Client: The target is a CBS domain-containing protein from Rhizobiaceae: MLVKDVMSAQIVTVSPNDTAQSAARLMLETEVGALPVEVPGVGAIVGIITDRDIVVSVLGRGHSTSMAIAEFMTVSPEVCNEGDDTAMVAARMRELGVRRLVVVNDDRRVVGIVSLVDIPTERPATEERQ

The starting antibody Fv, numbered sequentially along each chain, is: VH: EVQLQQSGPELVKPGASVKISCKASGYTFTDYYMNWVKQSHGKNLEWIGLIDADDGDTRYNQKFKGKATLTVDKSSRTAYMELLSLTSEDSAVYYCARNLKGQRKFDVWGAGTTVTVSS VL: DIQMTQTTSSLSASLGDRVTISCRASQDLLFLLHWYQQKPDGTVNLLIFYIPLLKSGVPSRFSGSGSGTDYSLTISNLEQEDIATYFCQQTLSYPYTFGGGTKLEIK

This is the structural model for those sequences.
């Protein structure tokens, strides 16, 4: 099973200098709970921002909704490829202690986000005996 | 209004220990790691380690294990670094610097604490 | 440990000049490269993080660039307040490490 089979397809990203409010509006408009964060000009994926990050880190801490994403986002230097095996990516996410990874294609362009909860837990097949 | 206020200069003898402090104000202390950085001869910066201001969990540069001990007091929003078995090589300026959990930049630094080890 | 090298230990330049300070890493840092300014009084300020991103309140005459192992801080239109020592830092892996610093002086 490949990452592209279970990922949330996503080509919309935000900049670290965008605000919490603009990210929340974009989440609303695109009906997603997470957005990749991409540095303009460098093309590097630096993180993922989630609706929970906005609720907890901005609203819950009493910060302005004009707060820049760079000030509260979780930095995630790791990405995976849409053609990667999901079992290998799930193991990698557990090793890194992350619940999500940004997914890129062979041109290193963002194509989506994969969540650990969306990858099926693999179990050995058990042959039934009579 | 975010401030890291470090304790004053220390003049100490070889073999002794010293404990310096970094008091945080203007932000939620437990949302951050506190890092400690040594500056030798007014030039070289070396990362000593960090401490989680919420649960006290630490990460040390291997070079400073056994030399430095990091602690926090959440009620006073103060981070501490104790330096043990001081030698002249420990004479330096020591900075505290915070980074938000989930980020890796040091966005606010204290003013530094000068430690002088005199024989 | 990742070694960070700033081969130029000091620079002299005139007001209004454009200067470039270099930093080389012993391996690819991805985006985890930052620049700090240490004023003569010892005050340390974050200028630039994640390669080109300016800290809020930092003048736009400061810019960062680079990729892989080679990074640069550029200061255009030098002002008197830019007298400082500039350090690069990597935070890709522990222990975090700094370059040796580049002291900038105005002629």
């Amino acid at each position: 099973m490949l990452v592209k089979d279970v990922m949330s397809a996503q080509i919309v990203t935000v900049s670290p200098n965008d605000t919490a409010q603009s990210a929340a509006r974009l989440m609303l408009e695109t009906e997603v709970g997470a957005l990749p964060v991409e540095v303009p000009g460098v093309g590097a994926i630096v993180g993922i921002i989630t609706d929970r990050d906005i609720v907890v880190s901005v609203l819950g801490r009493g910060h302005s909704t004009s707060m820049a994403i760079a000030e509260f986002m979780t930095v995630s230097p790791e990405v995976c490829n849409e053609g990667d095996d999901t079992a290998m990516v799930a193991a990698r996410m557990r090793e890194l202690g992350v619940r999500r990874l940004v997914v890129v294609n062979d041109d290193r362009r963002v194509v989506g986000i994969v969540s650990l909860v969306d990858i099926p837990t693999e179990r050995p097949a058990t042959e039934e005996r009579q | 209004e975010v401030q890291l206020q470090q304790s004053g200069p220390e003049l100490v003898k070889p073999g002794a220990s010293v404990k310096i402090s970094c008091k945080a104000s203007g932000y939620t202390f437990t949302d951050y790691y506190m890092n400690w950085v040594k500056q030798s001869h007014g030039k070289n910066l070396e990362w000593i380690g960090l401490i989680d201001a919420d649960d006290g969990d630490t990460r040390y540069n291997q070079k400073f294990k056994g030399k430095a001990t990091l602690t926090v007091d959440k009620s006073s929003r103060t981070a501490y670094m104790e330096l043990l078995s001081l030698t002249s090589e420990d004479s330096a300026v020591y900075y505290c610097a915070r980074n938000l959990k989930g980020q890796r930049k040091f966005d606010v630094w204290g003013a530094g604490t000068t430690v002088t080890v005199s024989s | 440990d990742i070694q960070m090298t700033q081969t130029t230990s000091s620079l002299s330049a005139s007001l209004g000049d454009r200067v470039t300070i270099s930093c080389r890493a012993s391996q690819d840092l991805l985006f985890l490269l930052h620049w700090y300014q240490q004023k003569p009084d010892g005050t340390v300020n974050l200028l630039i993080f994640y390669i080109p991103l300016l800290k809020s309140g930092v003048p736009s005459r400061f810019s960062g660039s680079g990729s892989g192992t080679d990074y640069s801080l550029t200061i255009s239109n030098l002002e008197q307040e830019d007298i400082a020592t500039y350090f690069c830092q990597q935070t890709l892996s522990y222990p975090y490490t700094f370059g040796g610093g580049t002291k900038l002086e105005i002629k």

Consultant: Every structure and change in binding here is a computer prediction, not a measurement.

Client: With H: and L: marking the antibody's heavy and light chains, and target residues unprefixed, what does L:Leu30→Ser + L:Pro52→Tyr do?

Consultant: The starting antibody has no reliable pose, so the old contacts are unknown. The predicted effect is positive, and this mutant becomes the parent sequence. L:Ser30 hydrogen-bonds to the backbone of Pro77, while L:Tyr52 rests against Val39 and Val42. A small hydroxyl suits an exposed backbone and an aromatic ring suits a hydrophobic patch, so either mutation could be responsible.

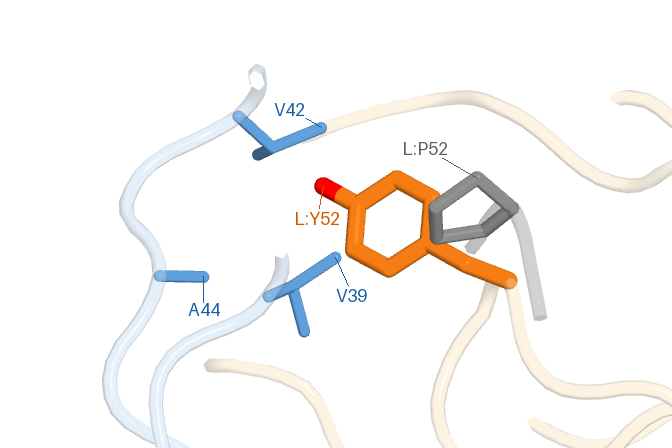
L:Pro52→Tyr near Val39, Val42 and Ala44, with the old side chain gray, the new one orange and target residues blue. Only one of the repeated predictions is pictured each time, with dashes for its possible hydrogen bonds; only those that persist from model to model count as bonds in the text.

Client: What about L:Leu92→Met?

Consultant: L:Leu92, in CDR-L3, makes no consistent contact with the target. The predicted effect is neutral, so the parent sequence stays. Methionine makes none either, which probably explains why the exchange matters little.

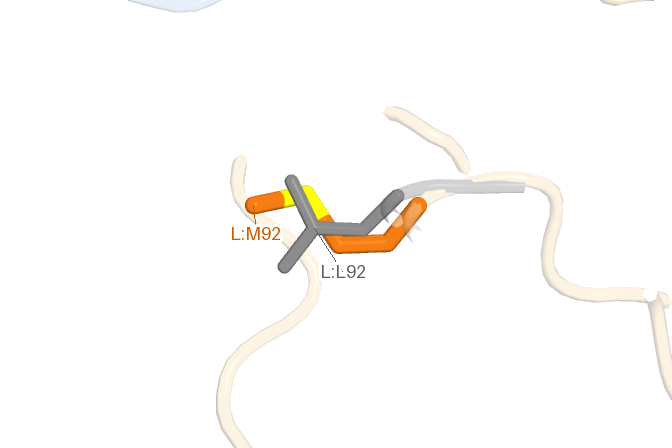
L:Leu92→Met, with no target residue near enough to show.

Client: And H:Lys105→Tyr + L:Tyr52→Val?

Consultant: H:Lys105 only grazes Ala70 and Glu71, while L:Tyr52 covers Val39 and Val42. The predicted effect is strongly negative, and both mutations are dropped. The mutant cannot be placed reliably on the target. Valine may be too short to replace the ring, or losing a positive charge near Glu71 may hurt.

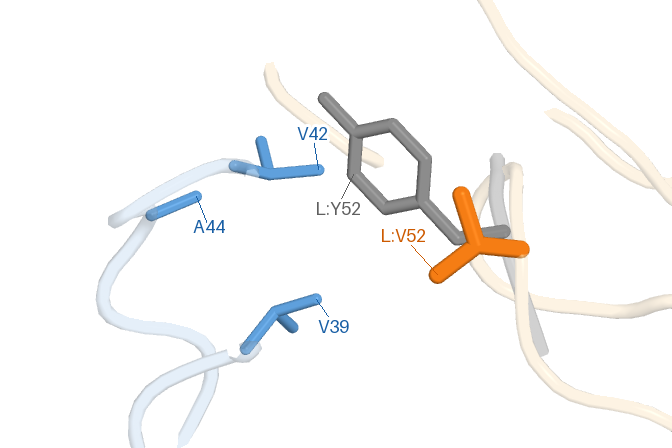
L:Tyr52→Val beside Val39, Val42 and Ala44.

Client: How does H:Gly102→Lys fare?

Consultant: This CDR-H3 glycine shares a backbone-to-backbone hydrogen bond with Val75. The mutation has a positive predicted effect and joins the parent sequence. Lysine preserves that bond and adds a salt bridge to Asp53, although H:Asp31 stops packing against Arg61. The likely benefit is a long, positively charged side chain reaching a carboxylate without disturbing the backbone pairing.

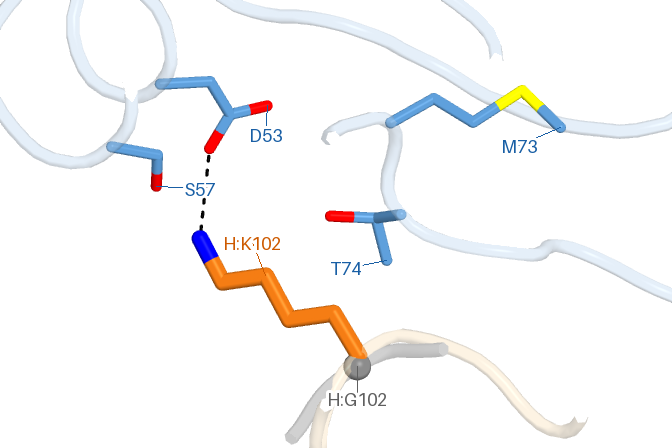
H:Gly102→Lys with Asp53, Ser57, Met73 and Thr74.

Client: What happens with H:Leu100→Met + H:Gln103→Phe?

Consultant: H:Leu100 brushes Glu71 and Phe72. H:Gln103 hydrogen-bonds to the backbones of Ala70 and Met73 and lies against Val75. Here the predicted effect is sharply negative, so the parent sequence stands. No dependable pose remains. Phenylalanine cannot supply the hydrogen bonds of glutamine's amide, a plausible cause, though the methionine may contribute.

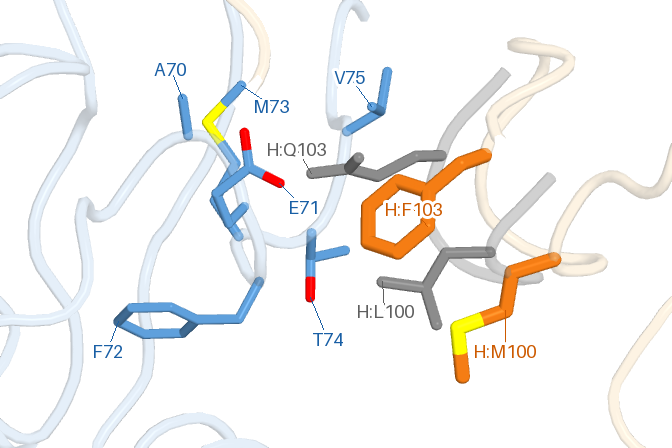
H:Leu100→Met + H:Gln103→Phe along the target stretch from Ala70 to Val75.

Client: What does H:Thr28→Ala + L:Leu53→Pro do?

Consultant: H:Thr28 sits against Arg61, and L:Leu53 against Pro16. The predicted effect is negative, and neither mutation is kept. H:Ala28 has no stable contact, L:Pro53 only skims Asn17 and Ala70, and L:Leu32 loses its packing with Pro77. Both replacements have less reach, and proline may also reshape CDR-L2, but their contributions cannot be separated.

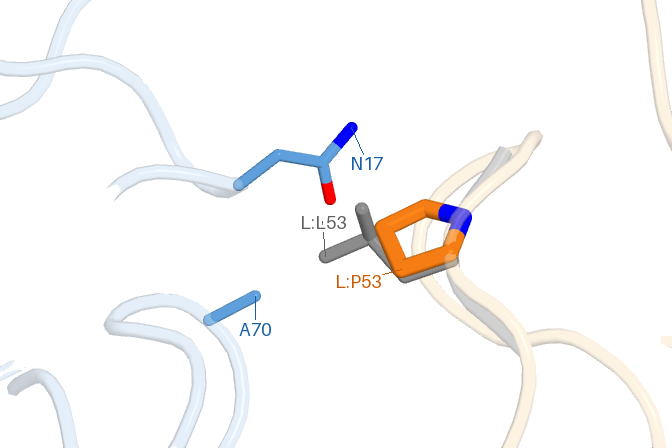
L:Leu53→Pro near Asn17 and Ala70, with the parent antibody superimposed on the mutant's pose.

Client: And H:Asp31→Ser + L:Ser30→Trp?

Consultant: H:Asp31 forms a salt bridge with Arg61, and L:Ser30 has its hydrogen bond to the Pro77 backbone. This pair has a large negative predicted effect and is set aside. There is no trustworthy pose from which to read new contacts. Serine removes the charge facing Arg61, while tryptophan puts bulk where a small hydroxyl fits, and either could unsettle the interface.

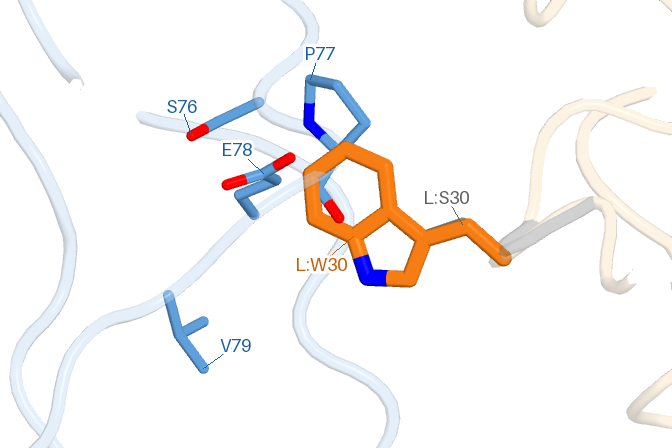
L:Ser30→Trp near Ser76, Pro77, Glu78 and Val79, with the mutant superimposed on the parent's pose.

Client: How about L:Ser30→Tyr + L:Leu32→Pro?

Consultant: Both old residues engage Pro77, the serine by its hydrogen bond and the leucine by packing. The predicted effect is strongly negative, leaving the parent sequence unchanged. The antibody's placement again becomes uncertain. A large ring at L:30 may crowd the site, consistent with the tryptophan mutant, but neither ring appears as a lone mutation, and proline could distort CDR-L1.

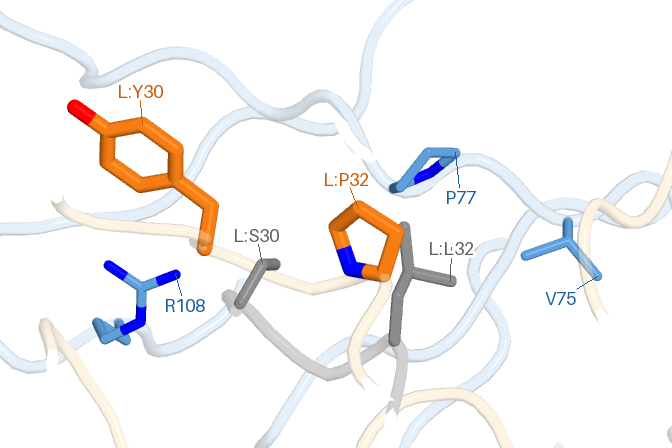
L:Ser30→Tyr + L:Leu32→Pro with Val75, Pro77 and Arg108.

Client: What comes of H:Arg104→His?

Consultant: The arginine makes only glancing contact with Val75 and Pro77. Predicted binding is essentially unchanged, so the parent sequence keeps arginine. Histidine does settle against Val75, but that added contact apparently brings no net advantage.

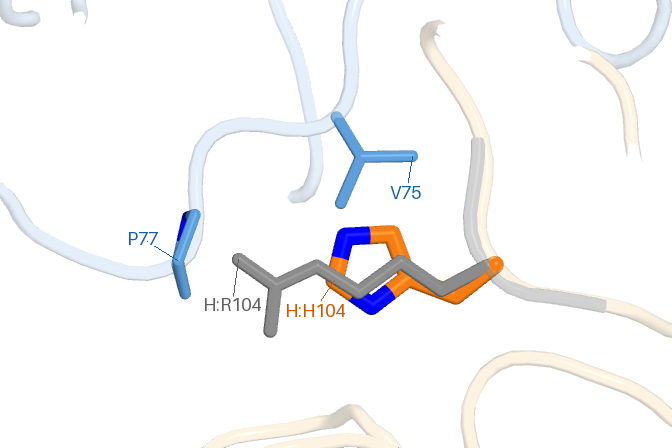
H:Arg104→His beside Val75 and Pro77.

Client: And H:Thr28→Tyr?

Consultant: This CDR-H1 threonine leans on Arg61. The predicted effect is strongly positive, and the mutant becomes the parent sequence. Tyrosine has the same partner, so the contacts alone do not explain the size of the gain. Its broad ring may cover more of the arginine, and aromatic faces generally interact well with positively charged guanidinium groups.

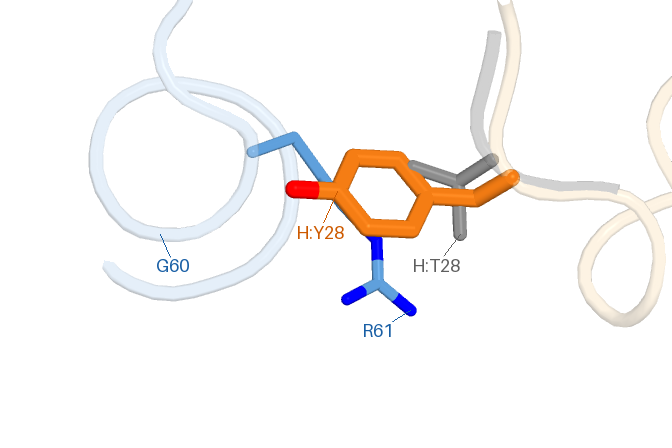
H:Thr28→Tyr next to Gly60 and Arg61.

Client: What about H:Arg104→Tyr + L:Lys55→Gln?

Consultant: H:Arg104 still just grazes Val75 and Pro77, and L:Lys55 has no lasting target contact. Together the mutations have a positive predicted effect, and both enter the parent sequence. H:Tyr104 lies against Val75, and L:Gln55 lightly touches Glu71. Elsewhere, L:Leu53 gains packing with Val39, while H:Asp107 comes close to Glu71, a potentially repulsive pairing. Histidine at H:104 also meets Val75 without benefit, so that contact alone is an incomplete explanation. The larger ring, the glutamine or a small shift in pose could account for the gain.

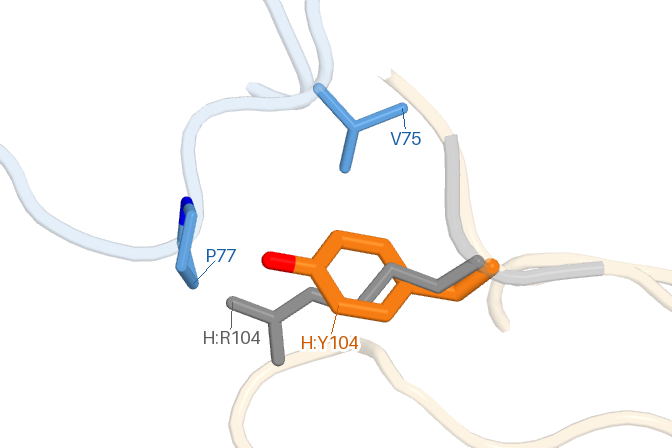
H:Arg104→Tyr beside Val75 and Pro77.

Client: How does H:Lys101→Ile turn out?

Consultant: Although it sits in CDR-H3, H:Lys101 has no regular partner on the target. The predicted effect is neutral, and the lysine stays. Isoleucine finds no partner either, suggesting that this side chain contributes little to the interface.

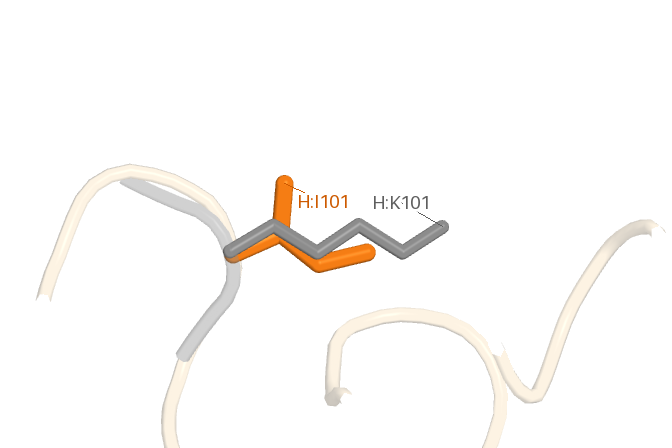
H:Lys101→Ile, with no target residue close enough to appear.

Client: And L:Phe49→Tyr?

Consultant: This framework phenylalanine rests on Ala70. The prediction shows no appreciable change, so the mutation is not carried forward. Tyrosine makes only faint contact with Ala70 and Glu71, and its added hydroxyl seems to gain nothing useful.

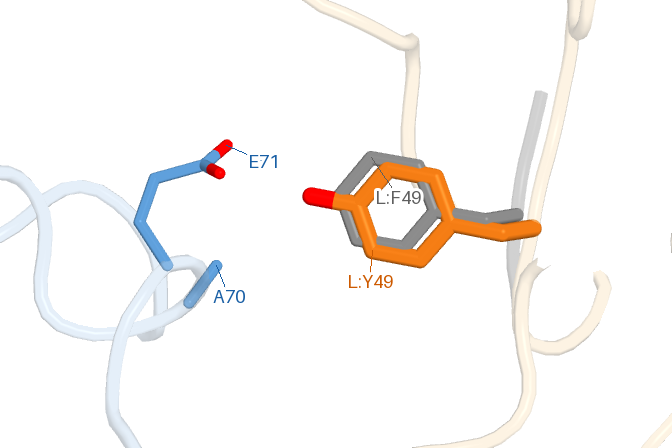
L:Phe49→Tyr near Ala70 and Glu71.

Client: What does L:Leu53→Val do?

Consultant: L:Leu53 now nestles against both Pro16 and Val39. The predicted effect is strongly negative, so leucine remains. Valine keeps the Pro16 contact but loses Val39. It is also hydrophobic, but it is shorter and branches closer to the backbone, so it probably cannot span both partners.

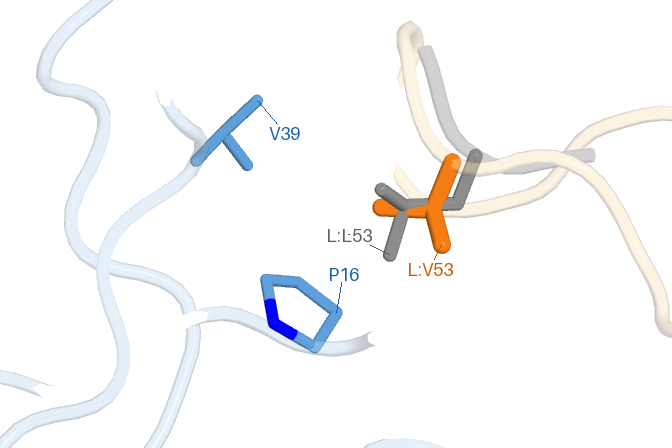
L:Leu53→Val with Pro16 and Val39.

Client: Which sequence comes out best overall?

Consultant: The one carrying H:Thr28→Tyr + H:Gly102→Lys + H:Arg104→Tyr + L:Leu30→Ser + L:Pro52→Tyr + L:Lys55→Gln. Relative to the start, the predicted effect is strongly positive, and the interface is modelled with confidence.

Its sequence is: VH: EVQLQQSGPELVKPGASVKISCKASGYYFTDYYMNWVKQSHGKNLEWIGLIDADDGDTRYNQKFKGKATLTVDKSSRTAYMELLSLTSEDSAVYYCARNLKKQYKFDVWGAGTTVTVSS VL: DIQMTQTTSSLSASLGDRVTISCRASQDLSFLLHWYQQKPDGTVNLLIFYIYLLQSGVPSRFSGSGSGTDYSLTISNLEQEDIATYFCQQTLSYPYTFGGGTKLEIK

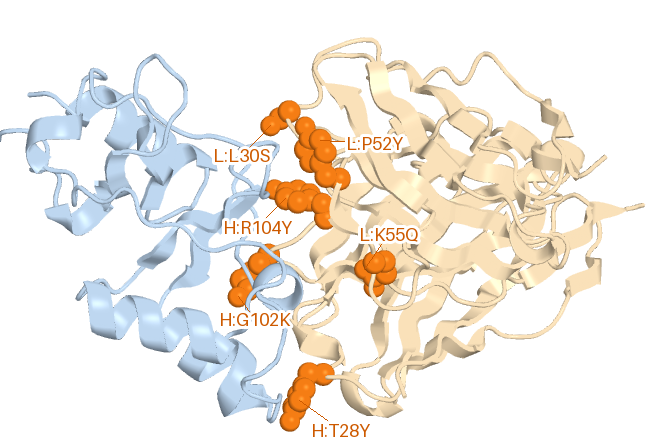
The whole final complex, with the target pale blue, the antibody pale orange and side chains that differ from the start as orange spheres.

Client: So what does this target want from a binder?

Consultant: The predictions favor hydrogen bonds to the target backbone from Ala70 to Pro77, surrounded by hydrophobic packing. The amide of H:Gln103, the backbone of H:Lys102 and the small hydroxyl of L:Ser30 supply those bonds. Around them, H:Tyr104 meets Val75, L:Tyr50 meets Met73 and Val75, L:Phe49 meets Ala70, and L:Leu32 meets Pro77. L:Phe31 covers Val46 and the run from Val75 to Pro77. The hydrophobic patch of Pro16, Val39 and Val42 appears to prefer a ring at L:52 and leucine's reach at L:53.

Charged target residues favor complementary partners: H:Lys102 for Asp53, H:Asp31 and the aromatic H:Tyr28 for Arg61, and H:Lys105 for Glu71, a salt bridge in the final model. H:Asp107 remains a possible liability near that glutamate. The clearest evidence comes from single mutations, which support tyrosine at H:28, lysine at H:102 and leucine at L:53, whereas the exchanges at L:92 and H:101 change little.

The predictions argue against shortening L:53. With less certainty, because these mutations come in pairs, they also disfavor bulky rings at L:30, proline at L:32 or L:53, and giving up the ring at L:52, the amide at H:103 or the charges at H:31 and H:105.